# An antibody Fv against an ANTAR domain-containing protein

The target is an ANTAR domain-containing protein, and the sequence used here may be just one of its domains. The modelled site spans several strands, with loops and helices at its edges. It mixes small hydrophobic side chains with histidines, acidic residues and a group of arginines.

Target sequence: MVAVTLTCSDPAPSQLTAEAVTDLIWVHSRHEDRVEHIRTRVDLNCYRIAAAIIADTPDAATMNLRHVCERALQQAPALRGWCLALT

The binder is an antibody Fv, made of a heavy and a light variable domain.

Starting design: VH: QVQLQQSGPRLVRPSQTLSLTCAISGDSQSSPRVHWSWIRQSPSRGLEWLGRTYSGYRGGNDYAVSVKSRITVNPDTSRNQFTLQLNSVTPEDTALYYCARLIRPGRDDSRKKWYWGQGTLVTVSS VL: QSALTQPASVSGSPGQSITISCTGTSSDDDFGSFVSWYQQHPDKAPKVLLYEGSNRPSGVSSRFSGSKSGNTASLTISGLQAEDQADYHCSSYGFSQGLVFGGGTKLTVL

The two are predicted to dock like this:
């Protein structure tokens, strides 16, 4: 599994449930992203998104997860004010 | 109620193609969150996932590396079934083959429904 | 390459609790959230006991519970009964392999 974190500035916008974030990531995934499974953990001002992705290396899998999340951040109104954490 | 009914030959000669069919009743292949899979079981290797198909808007296939060069999983949405083809079989492909409905959660109501076919013991005689 | 490691066998007496481990090669705490557990009696298809680490489908006894720590998931069976004698498999995901299974654990009820 690989994981990324979405964060927001203070004050936080309303936070989605873990299930709602998971659904948004699925909606913005494409077949070529090779996503097998997604799990989301919601903490204060934080969405930790873990995914099982078919790829040749862990770095390739992380890159694909970051691309899916960037697409979701760009397109989903419910994620306005959120960004992909560096690292 | 979802049921998976398997059919296909139970004896296959080495170097030939193993072909199995899984007929689906009580569900359709239109959901993009449902993965239609083939899994086999042998005493020497245990349970092995072979591959899957999923249909609908974002349909596609994924295969296990160990069989990727020899396997095809095809949906047939018009007959509400999906098939396994495994080429160039050897006696090491002798196994109990299952088809399965596996769900990737994004919605909670689908989490409690996994369905497996009855199993087909396929012997590759040498 | 990312094999799931299970003990080959475990045993317990009726009424006891037993725990079966499933260890992957994941580098973080998320491994356990991707593990499913299956019970398989002789000549039967596997039956899902737990998914996403600890979630029970309807119809599965609360005697079956799941836990996780690091790259290890555990299945615990409490109040052991003779009918619990079966093979138990864990599954998760590998980067190049898709869905992967552990080698299985034979539970003997003494």
């Amino acid at each position: 599994m690989v994981a990324v974190t979405l964060t927001c500035s203070d004050p936080a916008p309303s936070q989605l449930t873990a299930e709602a974030v998971t659904d948004l990531i699925w909606v913005h995934s494409r077949h070529e992203d090779r996503v097998e499974h997604i799990r989301t953990r919601v903490d204060l001002n934080c969405y930790r998104i873990a995914a099982a992705i078919i790829a040749d290396t862990p770095d390739a899998a992380t890159m694909n997860l970051r691309h899916v999340c960037e697409r979701a951040l760009q397109q989903a109104p419910a994620l306005r004010g959120w960004c992909l954490a560096l690292t | 109620q979802v049921q998976l009914q398997q059919s296909g030959p139970r004896l296959v000669r080495p170097s030939q193609t193993l072909s199995l069919t899984c007929a689906i009743s009580g569900d359709s292949q239109s959901s993009p969150r449902v993965h239609w899979s083939w899994i086999r079981q042998s005493p020497s290797r245990g349970l092995e996932w072979l591959g899957r198909t999923y249909s609908g808007y974002r349909g596609g296939n994924d295969y296990a590396v160990s069989v990727k060069s020899r396997i095809t999983v095809n949906p047939d949405t018009s007959r509400n079934q999906f098939t396994l083809q495994l080429n160039s079989v050897t006696p090491e492909d002798t196994a109990l083959y299952y088809c399965a409905r596996l769900i990737r959660p994004g919605r909670d109501d689908s989490r409690k429904k996994w369905y497996w076919g009855q199993g087909t013991l396929v012997t590759v005689s040498s | 390459q990312s094999a799931l490691t299970q003990p080959a066998s475990v045993s317990g007496s009726p009424g006891q609790s037993i725990t079966i481990s499933c260890t992957g090669t994941s580098s973080d705490d998320d491994f356990g959230s991707f593990v499913s557990w299956y019970q398989q009696h002789p000549d039967k298809a596997p039956k899902v006991l737990l998914y996403e680490g600890s979630n029970r489908p309807s119809g599965v006894s609360s005697r079956f519970s799941g836990s996780k720590s690091g790259n290890t998931a555990s299945l615990t069976i409490s109040g052991l009964q003779a009918e619990d004698q079966a093979d138990y498999h864990c599954s998760s995901y590998g980067f190049s392999q898709g869905l992967v299974f552990g080698g299985g654990t034979k539970l003997t009820v003494l």

Residues are numbered sequentially along each chain, not by an antibody numbering scheme. All structures and outcomes here come from comparing computed models, not from measurements. Each round makes one substitution in the incumbent, the best design so far, and is judged against it.

## Light CDR-L3

Is it useful to change light phenylalanine 95 to tryptophan? The variant ranks lower, and the starting design remains the incumbent. Light Phe95 rests against target Met1, Val2, Pro58 and Ala61, while its backbone hydrogen-bonds to the backbone of target Ala55. With tryptophan, the model finds no reliable placement. The larger double ring may fit this hydrophobic patch poorly, though there are no dependable new contacts to confirm that.

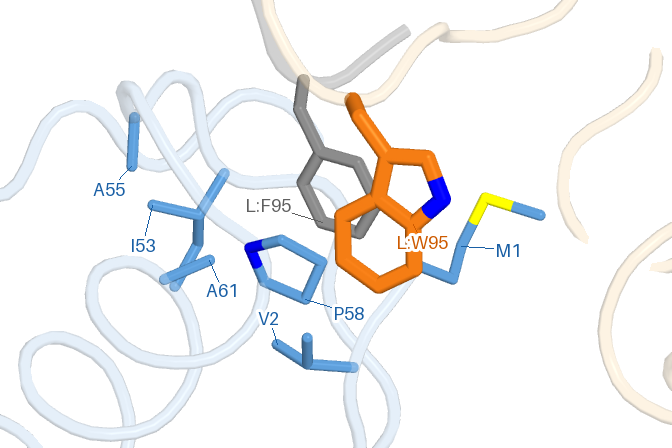
Light phenylalanine 95 (gray) to tryptophan (orange), with target residues in blue, including Met1, Val2, Ala55, Pro58 and Ala61. Here and below, any dashes link polar atoms that lie close in one sampled model; only those that persist from model to model count as bonds in the text.

What about light glycine 98 to alanine, further along the loop? This is predicted to improve binding, and it is carried forward. Both residues only graze target Glu36 and Ile54. Elsewhere, hydrogen bonds disappear between the heavy Pro105 backbone and target Trp26, and between light Tyr93 and target His37. The contacts do not explain the gain; one possibility is that alanine, being less flexible than glycine, steadies the loop.

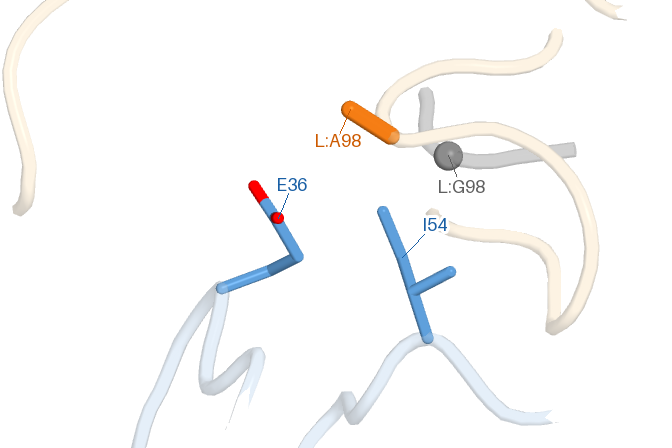
Light glycine 98 to alanine, with target Glu36 and Ile54.

## The heavy loops and light CDR-L1

How does heavy tyrosine 54 to phenylalanine, in CDR-H2, fare? It ranks about level with the incumbent, so tyrosine stays. Heavy Tyr54 lies against target His31 and hydrogen-bonds to it, whereas phenylalanine, lacking the hydroxyl, keeps no consistent contact with the target. Meanwhile heavy Arg107 comes to rest on target Asp23. Either the His31 contact contributes little, or the new contact makes up for it.

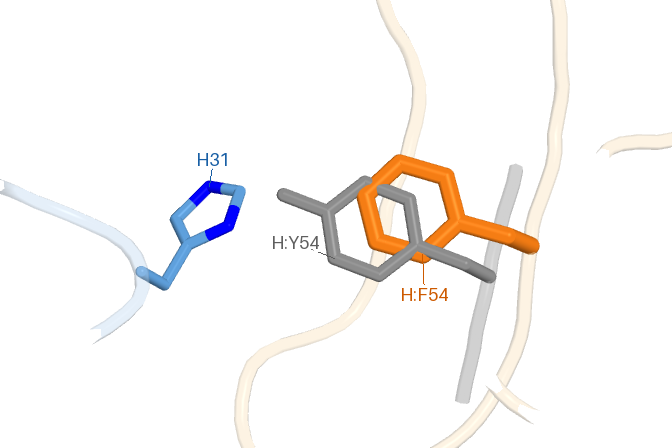
Heavy tyrosine 54 to phenylalanine, with target His31.

What follows from changing light phenylalanine 31 to tyrosine, in CDR-L1? The variant comes out far behind in the prediction and is set aside. Light Phe31 leans on target Met1, a natural pairing of an aromatic ring with a hydrophobic, sulfur-containing side chain. The tyrosine variant cannot be positioned with confidence. Its added hydroxyl may lack room or a hydrogen-bond partner, but the cause is uncertain.

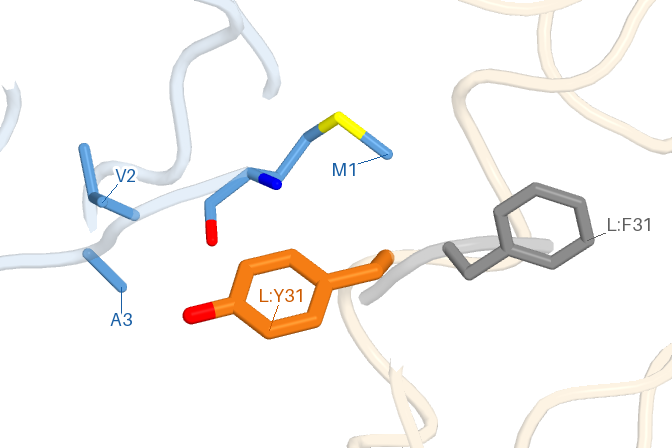
Light phenylalanine 31 to tyrosine, with the variant laid onto the earlier design's pose beside target Met1, Val2 and Ala3.

And heavy proline 105 to glycine, in CDR-H3? It ranks higher and becomes the incumbent. Proline sits against target His37; glycine instead forms a backbone-to-backbone hydrogen bond with target Glu36. The neighbouring heavy Gly106 backbone gains a hydrogen bond to target His37, and light Tyr93 recovers its own bond to that histidine. Proline restricts the backbone and has no amide hydrogen to donate, so glycine plausibly frees the loop to pair with this target strand.

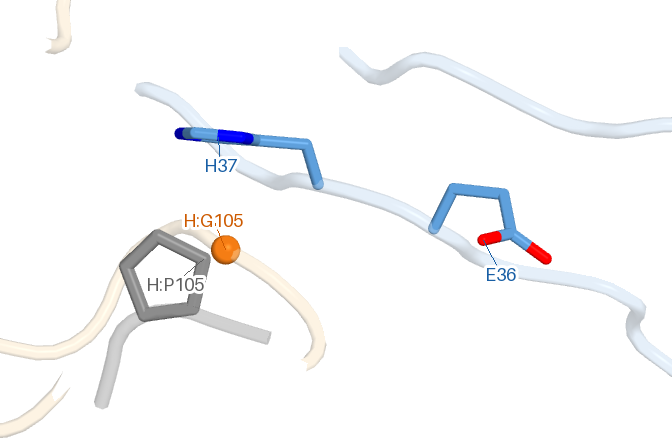
Heavy proline 105 to glycine, with the old binder laid onto the new pose beside target Glu36 and His37.

## The light loops across the target's strands

Does changing light phenylalanine 95 to methionine make a difference? It is predicted to be harmless but no better, and phenylalanine is retained. Methionine keeps the backbone hydrogen bond with target Ala55 and the packing against Pro58, while trading target Met1, Val2 and Ala61 for Ala55 and Thr57. Set beside the tryptophan result, this suggests that a flexible hydrophobic chain can adapt here where a bulkier rigid ring cannot.

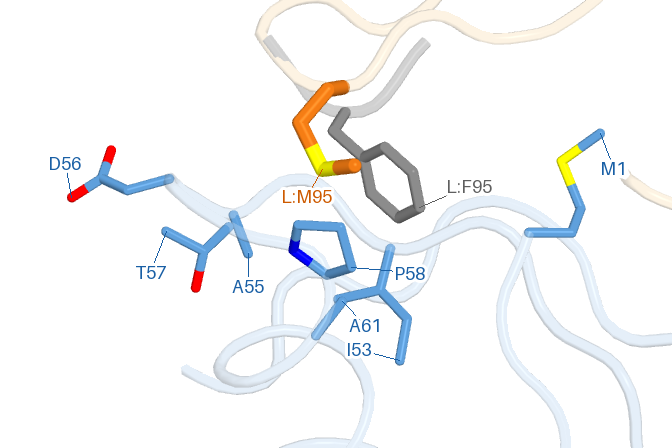
Light phenylalanine 95 to methionine, with target residues including Met1, Ala55, Thr57, Pro58 and Ala61.

What is the effect of light aspartate 30 to alanine, in CDR-L1? It is predicted to impair binding severely, so the incumbent stands. Light Asp30 forms a salt bridge with target Arg48 and lies against target Ala50. Alanine loses the bridge and scarcely reaches Ala50. The losses also spread: light Asp28 gives up its hydrogen bond to the target Met1 backbone, and light Phe95 parts from target Val2 and Ala61. A side chain that reaches the target from position 30 seems to help seat both light loops.

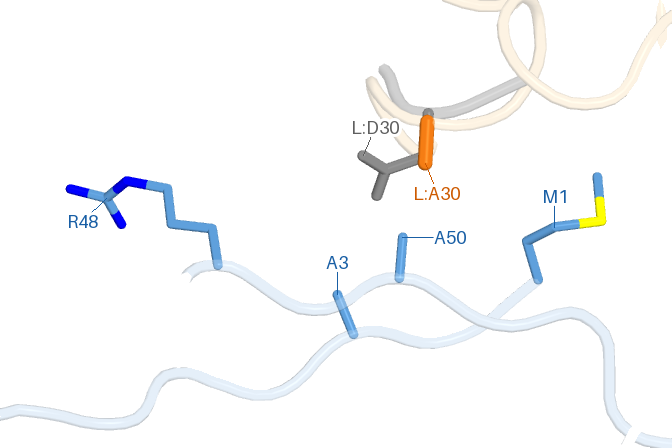
Light aspartate 30 to alanine, with target Met1, Ala3, Arg48 and Ala50.

Where does light tyrosine 93 to valine, in CDR-L3, leave the design? It ranks far lower and is not kept. Light Tyr93 fits against target Glu36, His37 and Ala52 and hydrogen-bonds to His37. With valine, no trustworthy arrangement emerges. A short, branched side chain presumably cannot span the same surface, and it has no hydroxyl to offer the histidine.

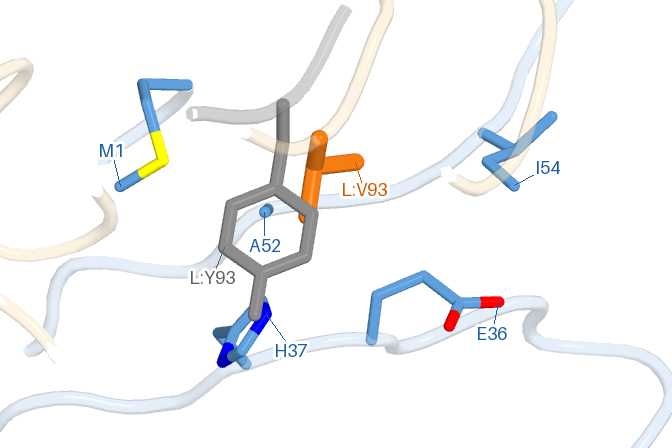
Light tyrosine 93 to valine, with target residues including Glu36, His37 and Ala52.

What about light tyrosine 93 to arginine? This variant is much less likely to bind, by the model, and tyrosine again stays. Its placement is too uncertain to show whether anything replaces tyrosine's contacts with target Glu36, His37 and Ala52. Arginine is long and can donate hydrogen bonds, so those properties alone appear insufficient. Together, the valine and arginine results suggest a preference for tyrosine's flat, uncharged ring, although neither separates the ring's role from the hydroxyl's.

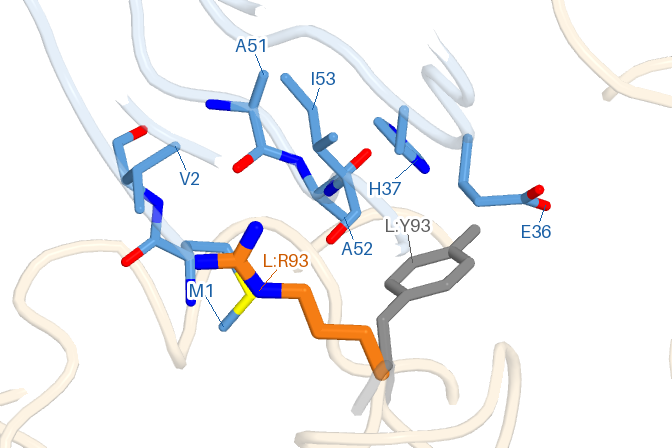
Light tyrosine 93 to arginine, with the variant laid onto the earlier design's pose among target residues including Glu36, His37 and Ala52.

## Light CDR-L1 and the margins of the site

How does the design respond to light serine 33 to aspartate? It comes out ahead in the prediction, and aspartate is carried forward. Serine only brushes target Arg39, and aspartate makes similarly faint contact with target Arg39 and Arg41. Light Lys68, in the framework, also ends up near the like-charged target Arg41. No firm new contact explains the gain, but a negative charge near these arginines could supply attraction at a distance.

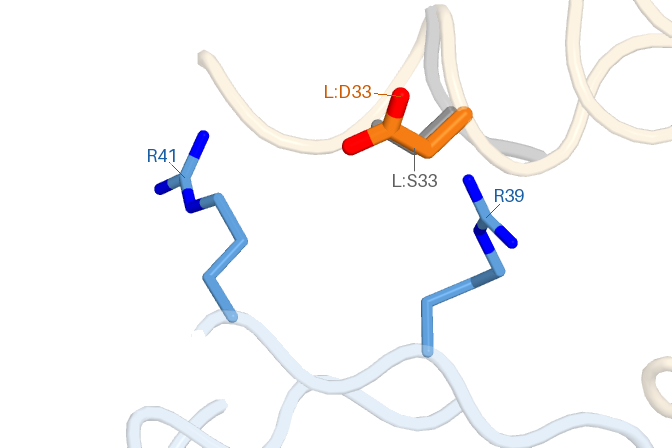
Light serine 33 to aspartate, with target Arg39 and Arg41.

What comes of light aspartate 28 to tyrosine, in the same loop? It is predicted to be very harmful and is dropped. Aspartate hydrogen-bonds to the backbone of target Met1, while tyrosine simply rests against that residue. Light Phe31 loses its own contact with Met1, and light Glu52 loses both its packing and its salt bridge with target Arg39. The large ring may compete for Met1 and shift the light chain across the site.

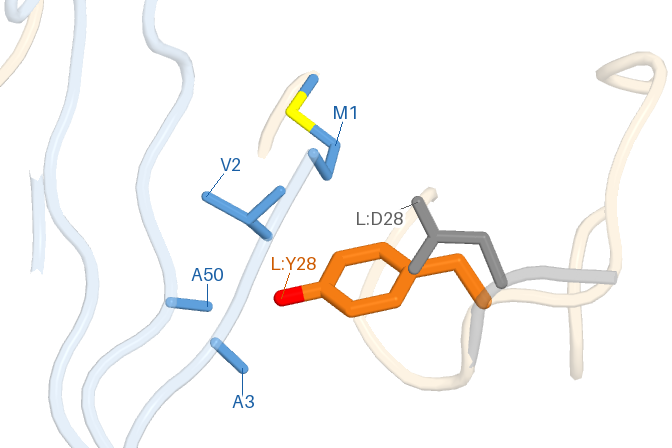
Light aspartate 28 to tyrosine, with target Met1, Val2, Ala3 and Ala50.

Does heavy glycine 106 to serine, in CDR-H3, change the ranking? It ranks about the same, so glycine remains. In the incumbent, heavy Gly106 only skims target Trp26 and His37, and serine skims Trp26 alone. Light Asp33 settles against target Arg39, while light Tyr93 loses its hydrogen bond to target His37. There seems to be room for a small side chain, with the changes elsewhere roughly cancelling.

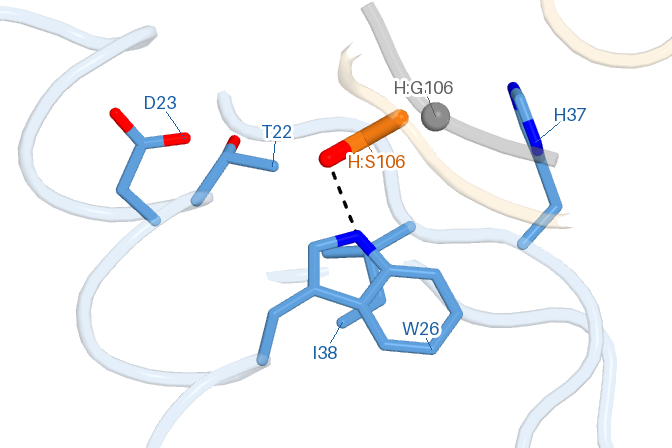
Heavy glycine 106 to serine, with target residues including Asp23, Trp26 and His37.

What happens with light aspartate 30 to tryptophan, in CDR-L1? It is predicted to improve binding, and the variant becomes the incumbent. By this round, light Asp30 forms salt bridges with target Arg41 and Arg48 and touches Ala50. Tryptophan gives up the bridges and spreads across target Ala3, Arg39, Arg41, Arg48 and Ala50. Next door, light Asp29 gains a salt bridge and a backbone hydrogen bond to target Arg41, and light Asp33 closes against target Arg39. Light Asp28 and Phe31 both lose their hold on target Met1.

A broad aromatic ring can lie along arginine side chains and cover small alanines. The earlier alanine result therefore need not mean that position 30 requires a charge. More likely it needs to engage this surface, through either charge or packing, and alanine offers too little of either.

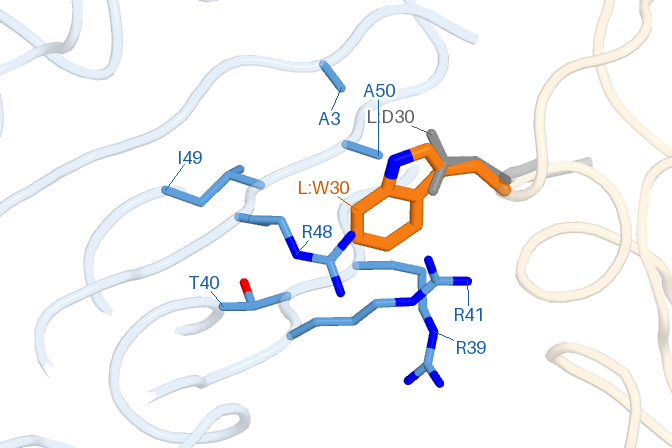
Light aspartate 30 to tryptophan, with target residues including Ala3, Arg39, Arg41, Arg48 and Ala50.

How does heavy proline 32 to leucine, in CDR-H1, compare? It comes out about even in the prediction, and proline is kept. Neither residue has a lasting contact with the target. Elsewhere, heavy Tyr57 comes against target His31 and heavy Arg104 leaves target Trp26. The position appears to lie outside the working interface, so extra hydrophobic bulk has nothing to cover.

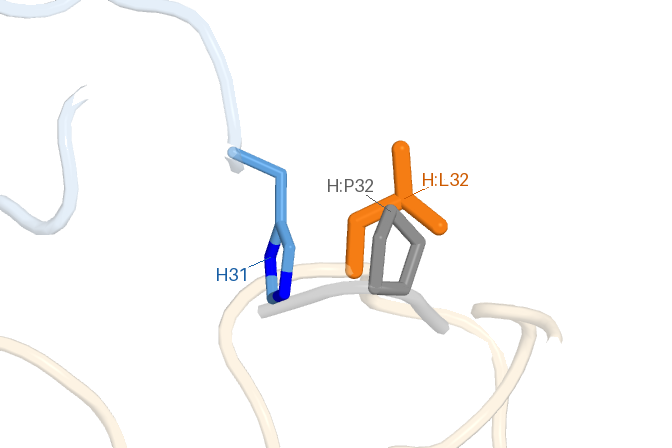
Heavy proline 32 to leucine, with target His31.

What does light aspartate 33 to serine, restoring the starting residue, do now? It is predicted to be neutral, and the incumbent keeps aspartate. Light Asp33 at this stage lies against target Arg39 and forms salt bridges with Arg39 and Arg41. Serine preserves the packing, hydrogen-bonds to target Arg41, and uses its backbone to bond to Arg39. The earlier advantage of aspartate thus seems to depend on its surroundings, perhaps fading once light Trp30 and Asp29 engage the same arginines.

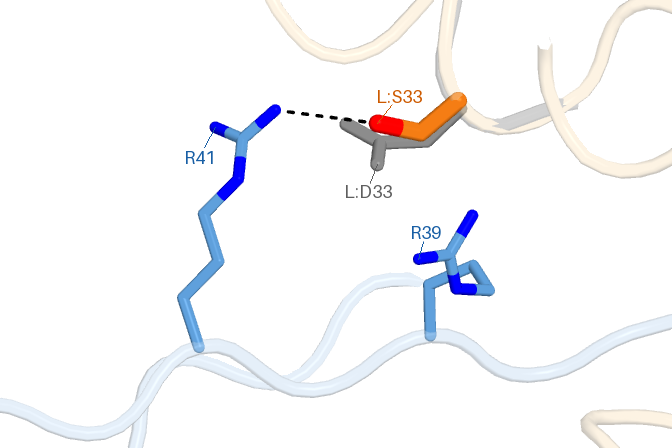
Light aspartate 33 to serine, with target Arg39 and Arg41.

## The whole interface

The best design of the series combines heavy proline 105 to glycine with light glycine 98 to alanine, light serine 33 to aspartate and light aspartate 30 to tryptophan. It ranks far higher than the starting design, and its interface is predicted with confidence.

Final design: VH: QVQLQQSGPRLVRPSQTLSLTCAISGDSQSSPRVHWSWIRQSPSRGLEWLGRTYSGYRGGNDYAVSVKSRITVNPDTSRNQFTLQLNSVTPEDTALYYCARLIRGGRDDSRKKWYWGQGTLVTVSS VL: QSALTQPASVSGSPGQSITISCTGTSSDDWFGDFVSWYQQHPDKAPKVLLYEGSNRPSGVSSRFSGSKSGNTASLTISGLQAEDQADYHCSSYGFSQALVFGGGTKLTVL

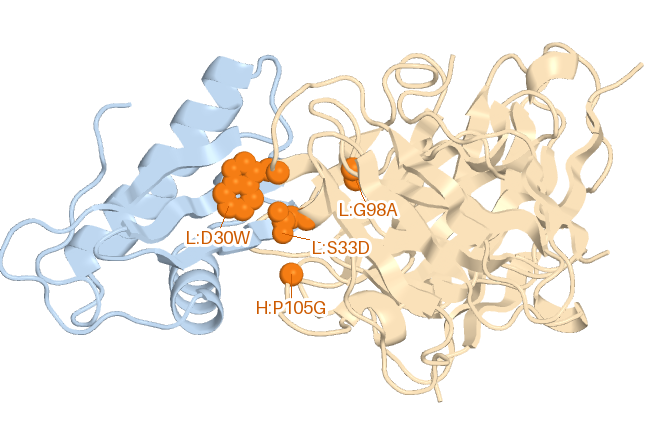
The whole final complex, with the target in pale blue, the binder in pale orange and the side chains that differ from the start as orange spheres.

The predictions favor a binder that covers the target's strands with light-chain aromatics and places acidic or polar residues beside its arginines. Light 30 does best with tryptophan, spread over target Arg39, Arg41 and Arg48, with light Asp29 alongside and either aspartate or serine at light 33. Light 93 favors tyrosine against target His37, light 95 takes phenylalanine or methionine near target Pro58, and light 31 favors phenylalanine over tyrosine. Within the loops, the model prefers glycine to proline at heavy 105 and alanine to glycine at light 98.

Other modelled contacts are untested by substitution. Light Phe34 covers the middle of the site, and salt bridges join light Glu52 to target Arg39, heavy Arg52 to target Glu36, heavy Asp62 to target Arg34, and heavy Arg107 to target Asp23.

The substitutions tried at heavy 32, 54 and 106 matter little to the ranking. Those the predictions disfavor all lie in the light chain: alanine at 30, valine or arginine at 93, tryptophan at 95, and tyrosine at 28 or 31.